The target is a DUF1934 domain-containing protein from the Terrabacteria group; the sequence shown may be only one of its domains. The binder is a nanobody, and both chains are numbered sequentially from their first residue.

Target sequence: MKAKIELRVGEQREKVISDGVGFYSKGRLRYFELDQKTKQEVWFDQDKIEIVRKGEVETRLRFRRFGLSSCEVNSQYGCMQVPVRLLKYEIYPLGIYLSYQMNEEDLYHFYWNIEPLG

Starting binder, the first reference: QVQLQESGGGLVQAGGSLRLSCAASGRSLSGRAIGWFRQAPGKEREFVATIFWSIGVTYYTDSVKGRFTISRDNAKNTVYLQMNSLKPDDTAVYYCAAYNVLDFLYGKPLTKAYWGQGTQVTVSS

Predicted structure:
Amino acid sequence: MKAKIELRVGEQREKVISDGVGFYSKGRLRYFELDQKTKQEVWFDQDKIEIVRKGEVETRLRFRRFGLSSCEVNSQYGCMQVPVRLLKYEIYPLGIYLSYQMNEEDLYHFYWNIEPLG
Amino acid sequence: QVQLQESGGGLVQAGGSLRLSCAASGRSLSGRAIGWFRQAPGKEREFVATIFWSIGVTYYTDSVKGRFTISRDNAKNTVYLQMNSLKPDDTAVYYCAAYNVLDFLYGKPLTKAYWGQGTQVTVSS
Repeated sequence: MKAKIELRVGEQREKVISDGVGFYSKGRLRYFELDQKTKQEVWFDQDKIEIVRKGEVETRLRFRRFGLSSCEVNSQYGCMQVPVRLLKYEIYPLGIYLSYQMNEEDLYHFYWNIEPLG
Repeated sequence: QVQLQESGGGLVQAGGSLRLSCAASGRSLSGRAIGWFRQAPGKEREFVATIFWSIGVTYYTDSVKGRFTISRDNAKNTVYLQMNSLKPDDTAVYYCAAYNVLDFLYGKPLTKAYWGQGTQVTVSS
């Protein structure tokens, strides 16, 4: 179904990544970033979330409450792995919060807000 | 901690070439990009070029495409910026930076980036 999907990144939700019409179904989000070219697709359930960002390179984030988390950046020139560790993962009826650590240093905070359109 | 040391700046005539070097030390560069930014007097620091360390993907600002080439030497932990066909508008202090690739891809402010000291590039007409 169509929904307005907002993704903000940062501890204070300061960076808007997406804010527009996308598609929402059980366990799945699909939407474009603000540039209308970079596409994101999210699969999620109570135990795991996977985020695929398709731009000039493809980024695949996989987080699991029980098991290993991973970040892959894929390109025509190769694939790289970036170490990540899940910190917090909360699902709400119309929202998702995700926080994780990258390279044992940087903290990331993802906030999804979903507004069904009909 | 990542420590960055720039070198290779100087004075050159318009149309000339320079090669900047950025030697990195400290923590692993896996998962990071190394990039060049420049700041001319009275202007804000602007992005020039970056390379994803592990896979060699490169990005350039439009004004330098076709003139500048970023590359890396894994054995020396060093990134190079080959600057050809230099113009007076390229005059600036050039800074090397190291940052997480997701910061670049999501367009996050590079407040957690590691920065070098800068090297002056002056292009005379």

Every complex described here was modelled by computer, and each change was judged from that modelled structure and how favorable its interface was computed to be; nothing was measured, so whether any of these designs really binds is unknown.

### Trial 1: glycine 31 to isoleucine

Gly31 sits in CDR1, the first binding loop of the nanobody. In the reference it made only slight contact with the target's Met80, Val82 and Asn103. The change swapped a residue with no side chain for a bulky, branched, greasy one. It was strongly disfavored by the calculation, and the reference stayed as it was. With isoleucine in place, the modelling no longer settled on a trustworthy arrangement of the two proteins, so there are no new contacts to interpret. A plausible reason is size: glycine fits where there may be little room for a larger side chain.

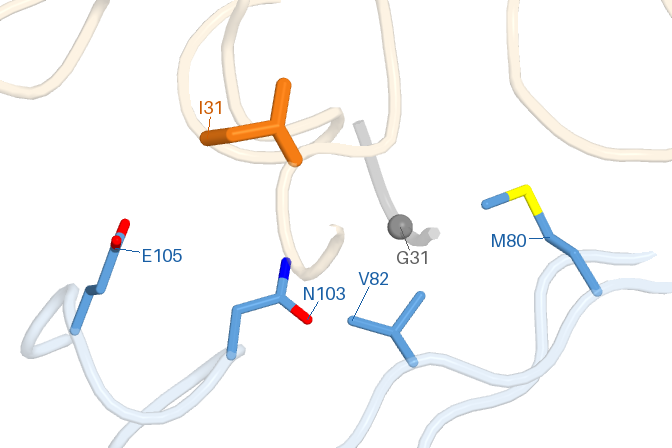
Glycine 31 to isoleucine, laid onto the earlier design's pose, near target residues Met80, Val82, Asn103 and Glu105; the old side chain is gray, the new one orange and the target's residues blue. Only one of the repeated predictions is pictured each time, with dashes for its possible hydrogen bonds; some don't hold up in repeat predictions, and the text doesn't count them.

### Trial 2: tyrosine 59 to lysine

Tyr59 lies in CDR2, where its aromatic ring rested against the target's Glu56. Lysine is long and positively charged, so it offered a different way to meet an acidic partner. The predicted effect was negative, and the reference was kept. The new lysine did form a salt bridge with Glu56, and the binder's Phe52 gained contact with the target's Val57. The contacts therefore don't explain the result. Perhaps the charge pair did not make up for the lost aromatic surface.

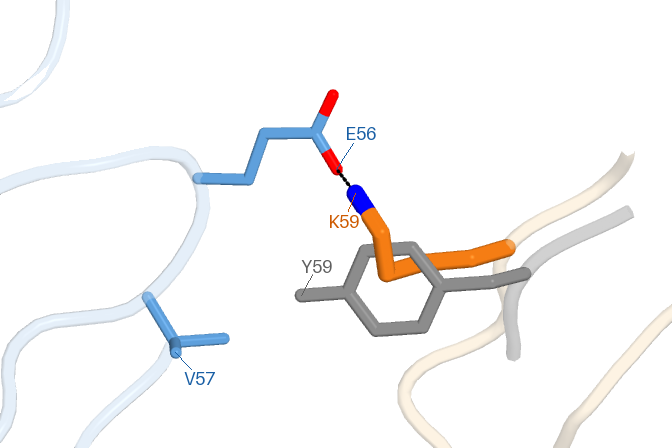
Tyrosine 59 to lysine, with target residues Glu56 and Val57.

### Trial 3: glycine 107 to proline

Gly107 is in CDR3, the long third loop, and its backbone hydrogen-bonded to the target's Lys15. Proline has no backbone N–H and restricts the chain's shape, whereas glycine is the most flexible residue of all. This change was predicted to destabilize the complex, so it was not kept. The hydrogen bond disappeared, leaving light contact with the target's Lys15 and Ile17. The likely reason is that the loop relies on glycine's freedom here, though the lost bond may also have mattered.

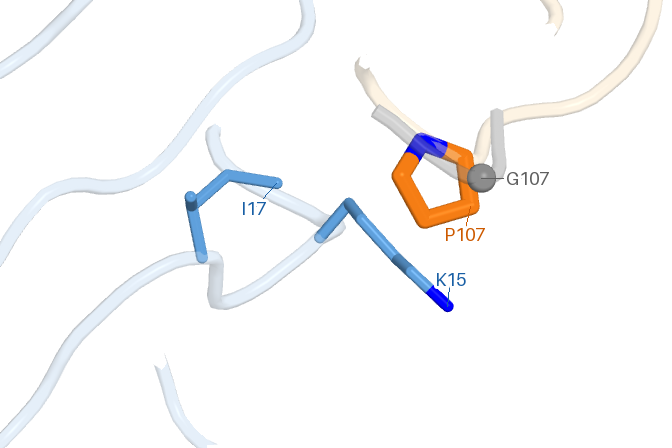
Glycine 107 to proline, beside target residues Lys15 and Ile17.

### Trial 4: valine 101 to proline

Val101, also in CDR3, packed against the target's Met80. Proline is similarly nonpolar but much more rigid. The change was favored by the calculation and was carried forward, giving a new reference with proline at 101. Pro101 kept the contact with Met80 and added one with the target's Val82. Elsewhere, the binder's Phe52 reached Met80 and the backbone of Asp103 hydrogen-bonded to the target's Tyr108, while Arg27 lost its packing on Glu105 and Lys108 its packing on Val9. A compact, nonpolar side chain suits these nonpolar neighbors, which probably contributed to the gain.

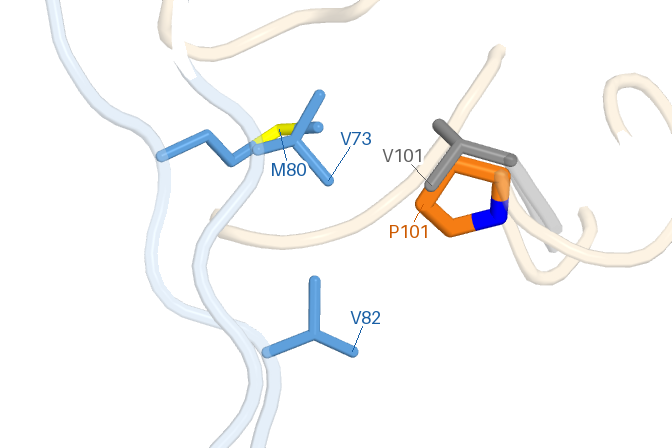
Valine 101 to proline, facing target residues Val73, Met80 and Val82.

### Trial 5: leucine 102 to methionine

Leu102 was among the most buried-looking CDR3 residues, packing on the target's Thr59, Leu61, Cys71, Met102 and Tyr108. Methionine is also nonpolar, but unbranched and more flexible. Even so, the change was computed to be strongly unfavorable, and Leu102 remained. Met102 of the binder still touched the target's Thr59, Met102 and Tyr108 but no longer Leu61 or Cys71. Contacts made by the binder's Pro101 with Val82 and Lys108 with Asp106 were lost too. Leucine's branched shape probably fills this nonpolar patch better.

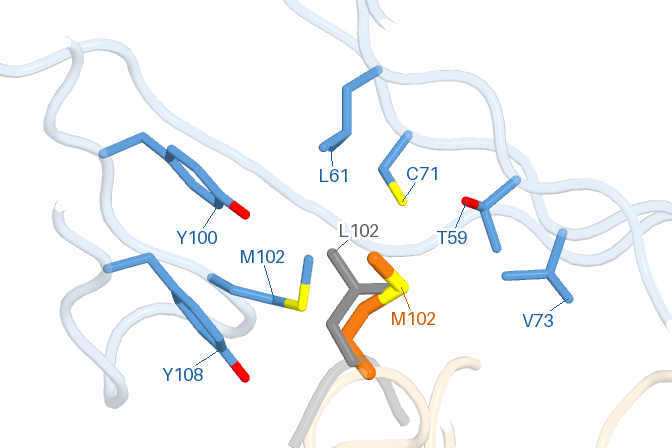
Leucine 102 to methionine, among target residues Thr59, Leu61, Cys71, Val73, Tyr100, Met102 and Tyr108.

### Trial 6: phenylalanine 52 to methionine

Phe52 sits in CDR2 and packed on the target's Val73 and Met80. The change kept a nonpolar side chain but removed the aromatic ring. It was predicted to destabilize the complex by a large margin, leaving the reference unaltered. The new methionine held on to Met80 but lost Val73. The broad, flat ring of phenylalanine likely covers this nonpolar surface in a way that a thin, flexible chain does not.

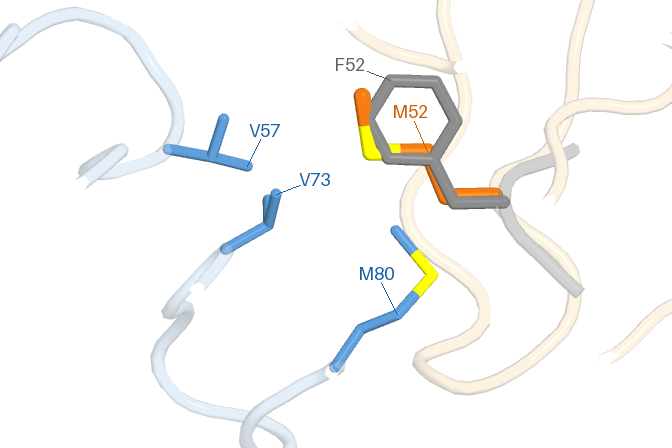
Phenylalanine 52 to methionine, with target residues Val57, Val73 and Met80.

### Trial 7: glycine 107 to phenylalanine

In the current reference, Gly107 made only a light contact with the target's Lys15; its earlier hydrogen bond was no longer seen. Phenylalanine placed a large aromatic group at this spot in CDR3. The calculation disfavored it, and glycine stayed. The new ring touched Lys15 no more than glycine had. Meanwhile, the binder's Lys108 exchanged its salt bridge with Asp106 for a hydrogen bond to the backbone of the target's Leu107, and Pro101 lost contact with Val82. The added bulk seems to have earned little contact while its neighbors shifted.

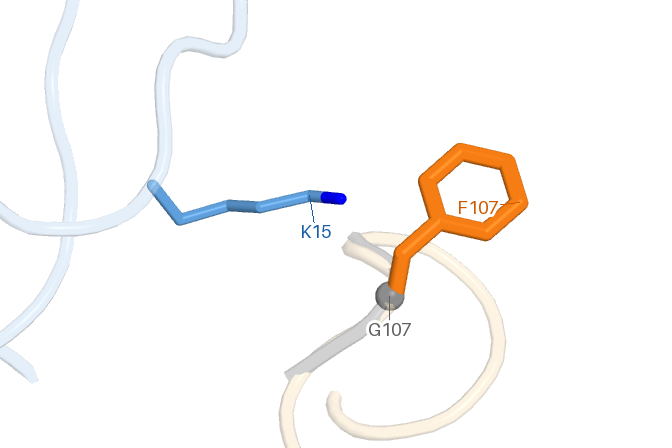
Glycine 107 to phenylalanine, near the target's Lys15.

### Trial 8: tyrosine 106 to leucine

Tyr106 in CDR3 packed on the target's Ile17, Arg53 and Phe110, a mixture of nonpolar, charged and aromatic partners. Leucine kept a nonpolar character but gave up both the ring and the hydroxyl. A large negative effect was predicted, and the tyrosine was retained. The model of the variant offered no dependable placement of the binder, so its contacts cannot be compared. Losing the aromatic ring is the likeliest cause, since it could serve all three of those neighbors.

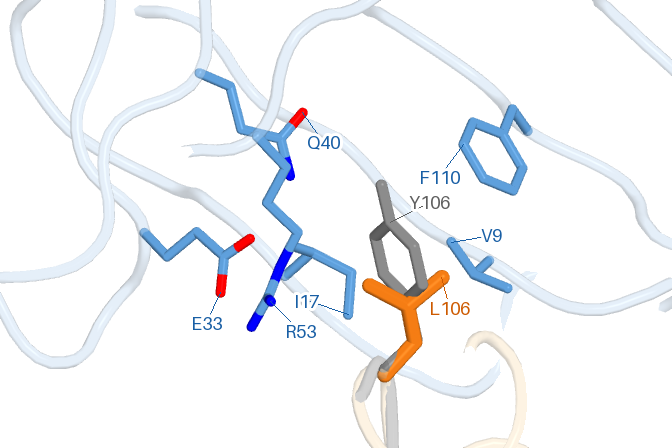
Tyrosine 106 to leucine, laid onto the earlier design's pose, with target residues Val9, Ile17, Glu33, Gln40, Arg53 and Phe110.

### Trial 9: glycine 107 to tyrosine

Gly107 still met only the target's Lys15, and lightly. Tyrosine was as bulky as the phenylalanine tried earlier, with a polar hydroxyl added. It was strongly disfavored by the calculation, so the reference did not change. Tyr107 brushed the target's Lys15 and Arg53 without settling firmly on either, and the binder again lost the contact of Pro101 with Val82 and the salt bridge of Lys108 with Asp106. As with phenylalanine, a large side chain appears to cost more here than it returns.

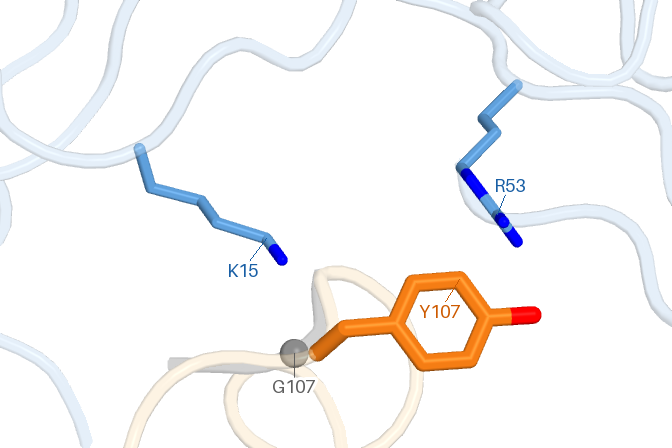
Glycine 107 to tyrosine, beside target residues Lys15 and Arg53.

### Trial 10: asparagine 100 to serine

Asn100, near the start of CDR3, packed on the target's Met102, Asn103 and Asp106 and hydrogen-bonded to Asn103 and Asp106. Serine is smaller but still polar. The predicted effect was positive, and the change was carried forward, so the reference now had both Pro101 and Ser100. Ser100 kept its packing on Met102 and Asp106 and its hydrogen bond to Asn103, while giving up the one to Asp106. Fewer contacts with a better result is not something the contact list explains; possibly a smaller polar side chain simply fits more easily.

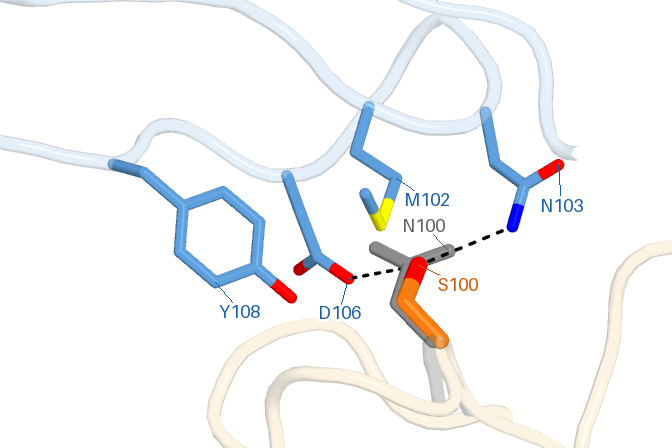
Asparagine 100 to serine, with target residues Met102, Asn103, Asp106 and Tyr108.

### Trial 11: glycine 107 to serine

Gly107 remained in light contact with the target's Lys15. Serine was a far gentler change than the aromatic residues, adding only a small polar group. It was nonetheless computed to be unfavorable, and glycine was kept. Contact with Lys15 was as slight as before, and no other contact changed, so the interface itself gives no explanation. Serine is less flexible than glycine, which may be what counted.

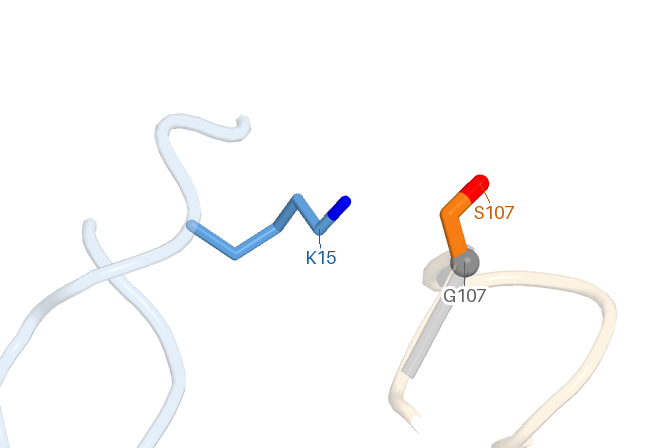
Glycine 107 to serine, near the target's Lys15.

### Trial 12: alanine 33 to valine

Ala33, at the end of CDR1, had no steady contact with the target. Valine is only slightly larger, and branched. The change was predicted to destabilize the complex strongly, and it was dropped. Valine made no steady target contact either, but others shifted: the binder's Ser100 traded its contacts with Met102 and Asn103 for a hydrogen bond to Tyr108, and Leu102 lost Thr59. An indirect effect is likely, with the extra bulk disturbing neighboring parts of the nanobody.

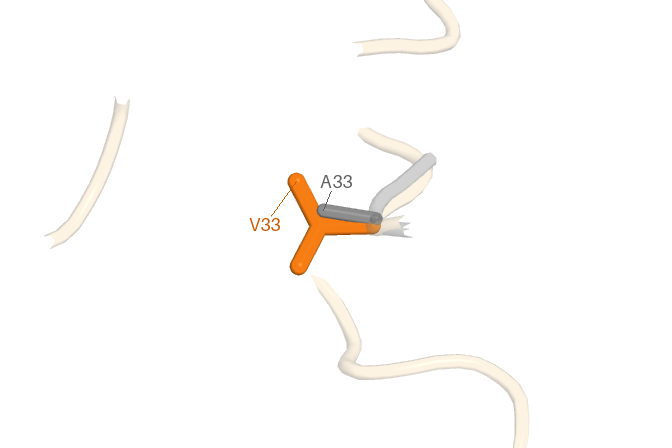
Alanine 33 to valine, with no target residue close enough to be drawn.

### Trial 13: lysine 108 to leucine

Lys108 in CDR3 formed a salt bridge with the target's Asp106 and packed on Tyr108. Leucine removed the charge and offered a purely nonpolar side chain. The calculation found it neither favorable nor unfavorable to any real degree, and lysine was retained. Leu108 packed on the target's Val9, Lys15 and Tyr108, and the backbone of Gly107 regained its hydrogen bond to Lys15. On the other side, Pro101 lost Val82, and Leu102 lost Thr59 and Leu61. New nonpolar contact may roughly have offset the lost charge pair.

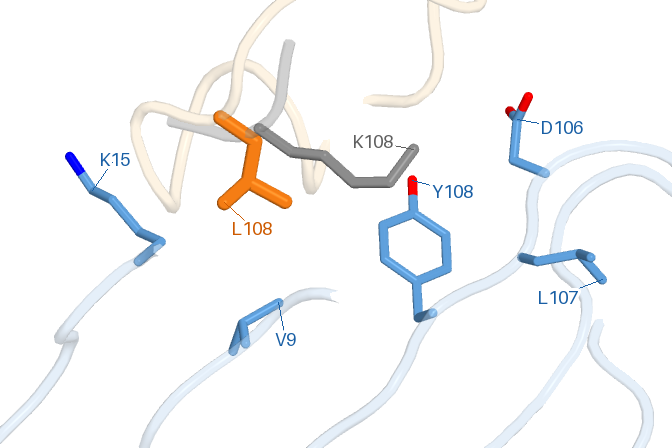
Lysine 108 to leucine, with target residues Val9, Lys15, Asp106, Leu107 and Tyr108.

### Trial 14: glycine 107 to asparagine

Gly107 again began with its light touch on the target's Lys15. Asparagine brought a modest polar side chain. This change was strongly disfavored by the calculation, and glycine stayed. Yet the backbone of Asn107 did hydrogen-bond to Lys15, so that bond alone evidently does not secure a good prediction. The binder lost the contact of Pro101 with Val82 and the salt bridge of Lys108 with Asp106. Once more, glycine's flexibility and lack of a side chain offer the simplest explanation.

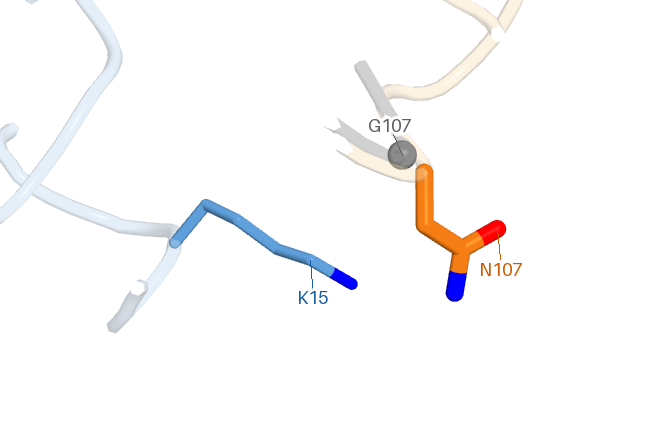
Glycine 107 to asparagine, beside the target's Lys15.

### Trial 15: leucine 102 to methionine

This change had been tried before Ser100 was in place. In the newer reference, Leu102 packed on the target's Thr59, Leu61, Met102 and Tyr108. Methionine was again predicted to be strongly destabilizing, and leucine was kept. This time the new side chain held Leu61, Met102 and Tyr108 but lost Thr59, while the binder's Ser100 lost its contacts with Met102 and Asn103. The contact lost differed from the earlier attempt, but the inference is the same: a branched leucine probably fills this patch better.

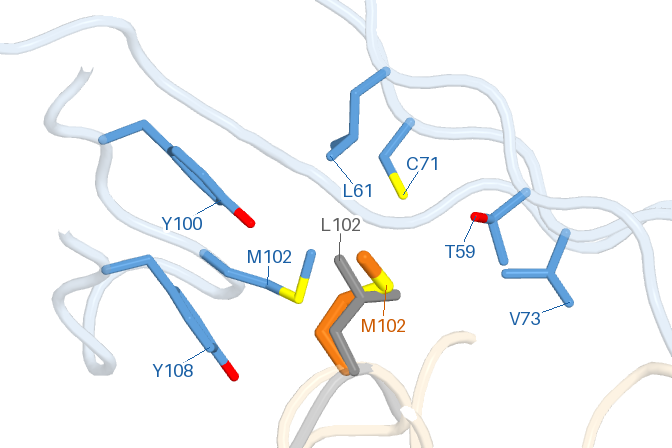
Leucine 102 to methionine in the later reference, among target residues Thr59, Leu61, Cys71, Val73, Tyr100, Met102 and Tyr108.

### Trial 16: leucine 102 to tryptophan

Leu102 had the same four target partners: Thr59, Leu61, Met102 and Tyr108. Tryptophan tested the opposite direction, with the largest side chain of all. The predicted effect was strongly negative, and the reference stood. No reliable arrangement of the complex emerged, so no new contacts can be described. Tryptophan is probably too large for the space that leucine occupies.

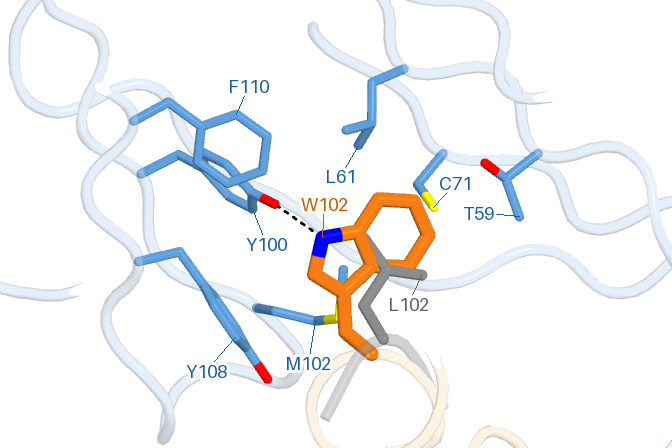
Leucine 102 to tryptophan, with target residues Thr59, Leu61, Cys71, Tyr100, Met102, Tyr108 and Phe110.

### Trial 17: leucine 105 to valine

Leu105 in CDR3 packed on the target's Val57, and its backbone hydrogen-bonded to Arg53. Valine is one carbon shorter and branches closer to the backbone. It was computed to be highly unfavorable, and leucine remained. The contacts suggest no obvious reason: Val105 kept the backbone hydrogen bond and packed on Arg53, Val57 and Thr59. Elsewhere, the binder's Val57 lost the target's Val57, and Ser100 lost Met102. Perhaps leucine's extra length matters in a way the contact list does not show.

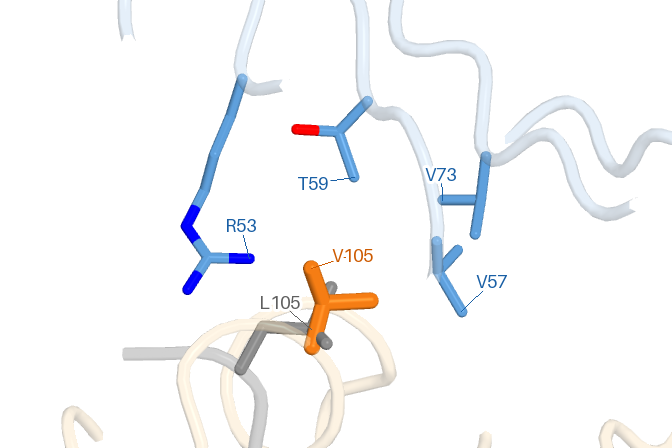
Leucine 105 to valine, near target residues Arg53, Val57, Thr59 and Val73.

### Trial 18: serine 100 to leucine

Ser100 packed on the target's Met102 and Asp106 and hydrogen-bonded to Asn103. Leucine is larger and cannot hydrogen-bond through its side chain. The change was disfavored by the calculation and was not kept. Leu100 packed on Met102 and Asn103, but the hydrogen bond was gone, as were the binder's Arg27 salt bridge with Glu104 and Gly31 backbone hydrogen bond to Asn103. A greasy side chain is likely a poor match for the polar and acidic residues here.

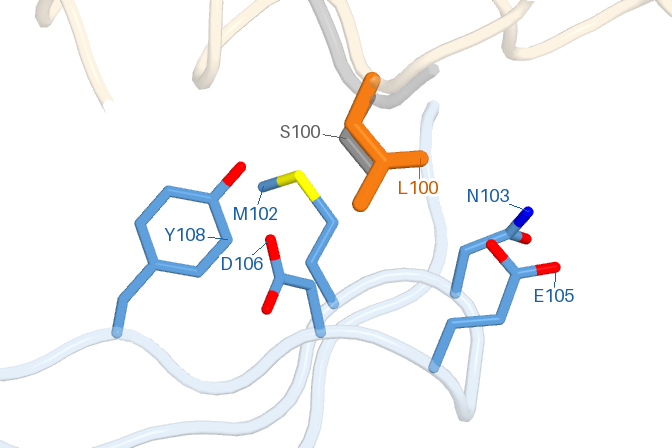
Serine 100 to leucine, with target residues Met102, Asn103, Glu105, Asp106 and Tyr108.

### The best design

The overall best was the reference from trial 10, carrying valine 101 to proline and asparagine 100 to serine. Its complex is predicted to be far more favorable than that of the starting design.

Final binder: QVQLQESGGGLVQAGGSLRLSCAASGRSLSGRAIGWFRQAPGKEREFVATIFWSIGVTYYTDSVKGRFTISRDNAKNTVYLQMNSLKPDDTAVYYCAAYSPLDFLYGKPLTKAYWGQGTQVTVSS

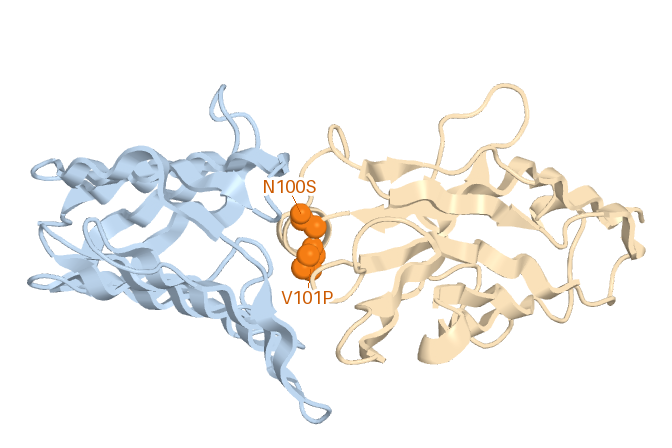
The whole final complex, with the target in pale blue, the binder in pale orange and the side chains that differ from the start as orange spheres.

### What this target wants from a binder

The predictions favor a CDR3 that places nonpolar side chains on the target's nonpolar strand residues. Position 102 calls for leucine: methionine and tryptophan both fared far worse. Position 105 also favored leucine over the shorter valine, for reasons the contacts leave open. At 101, compact, rigid proline was preferred to valine beside Met80 and Val82.

Aromatic rings are favored at 52, against Val73 and Met80, and at 106, against Ile17, Arg53 and Phe110. Tyrosine was also preferred at 59, even though lysine could pair with Glu56. A new salt bridge is therefore no guarantee of a better prediction.

Near Asn103 and Asp106, position 100 favors a small polar residue: serine over asparagine, and either of those two over a greasy leucine, as far as these trials show. At 108, lysine and leucine were about equal, so charge and nonpolar contact both seem workable. The binder's Arg27 and Arg32 pair with the target's acidic Glu104 and Glu105, which makes chemical sense, but neither arginine was varied.

Finally, the predictions advise against adding bulk at 31, 33 and 107. Glycine 107 was preferred to proline, phenylalanine, tyrosine, serine and asparagine alike, although it touches little. A residue with few contacts is not necessarily free to change.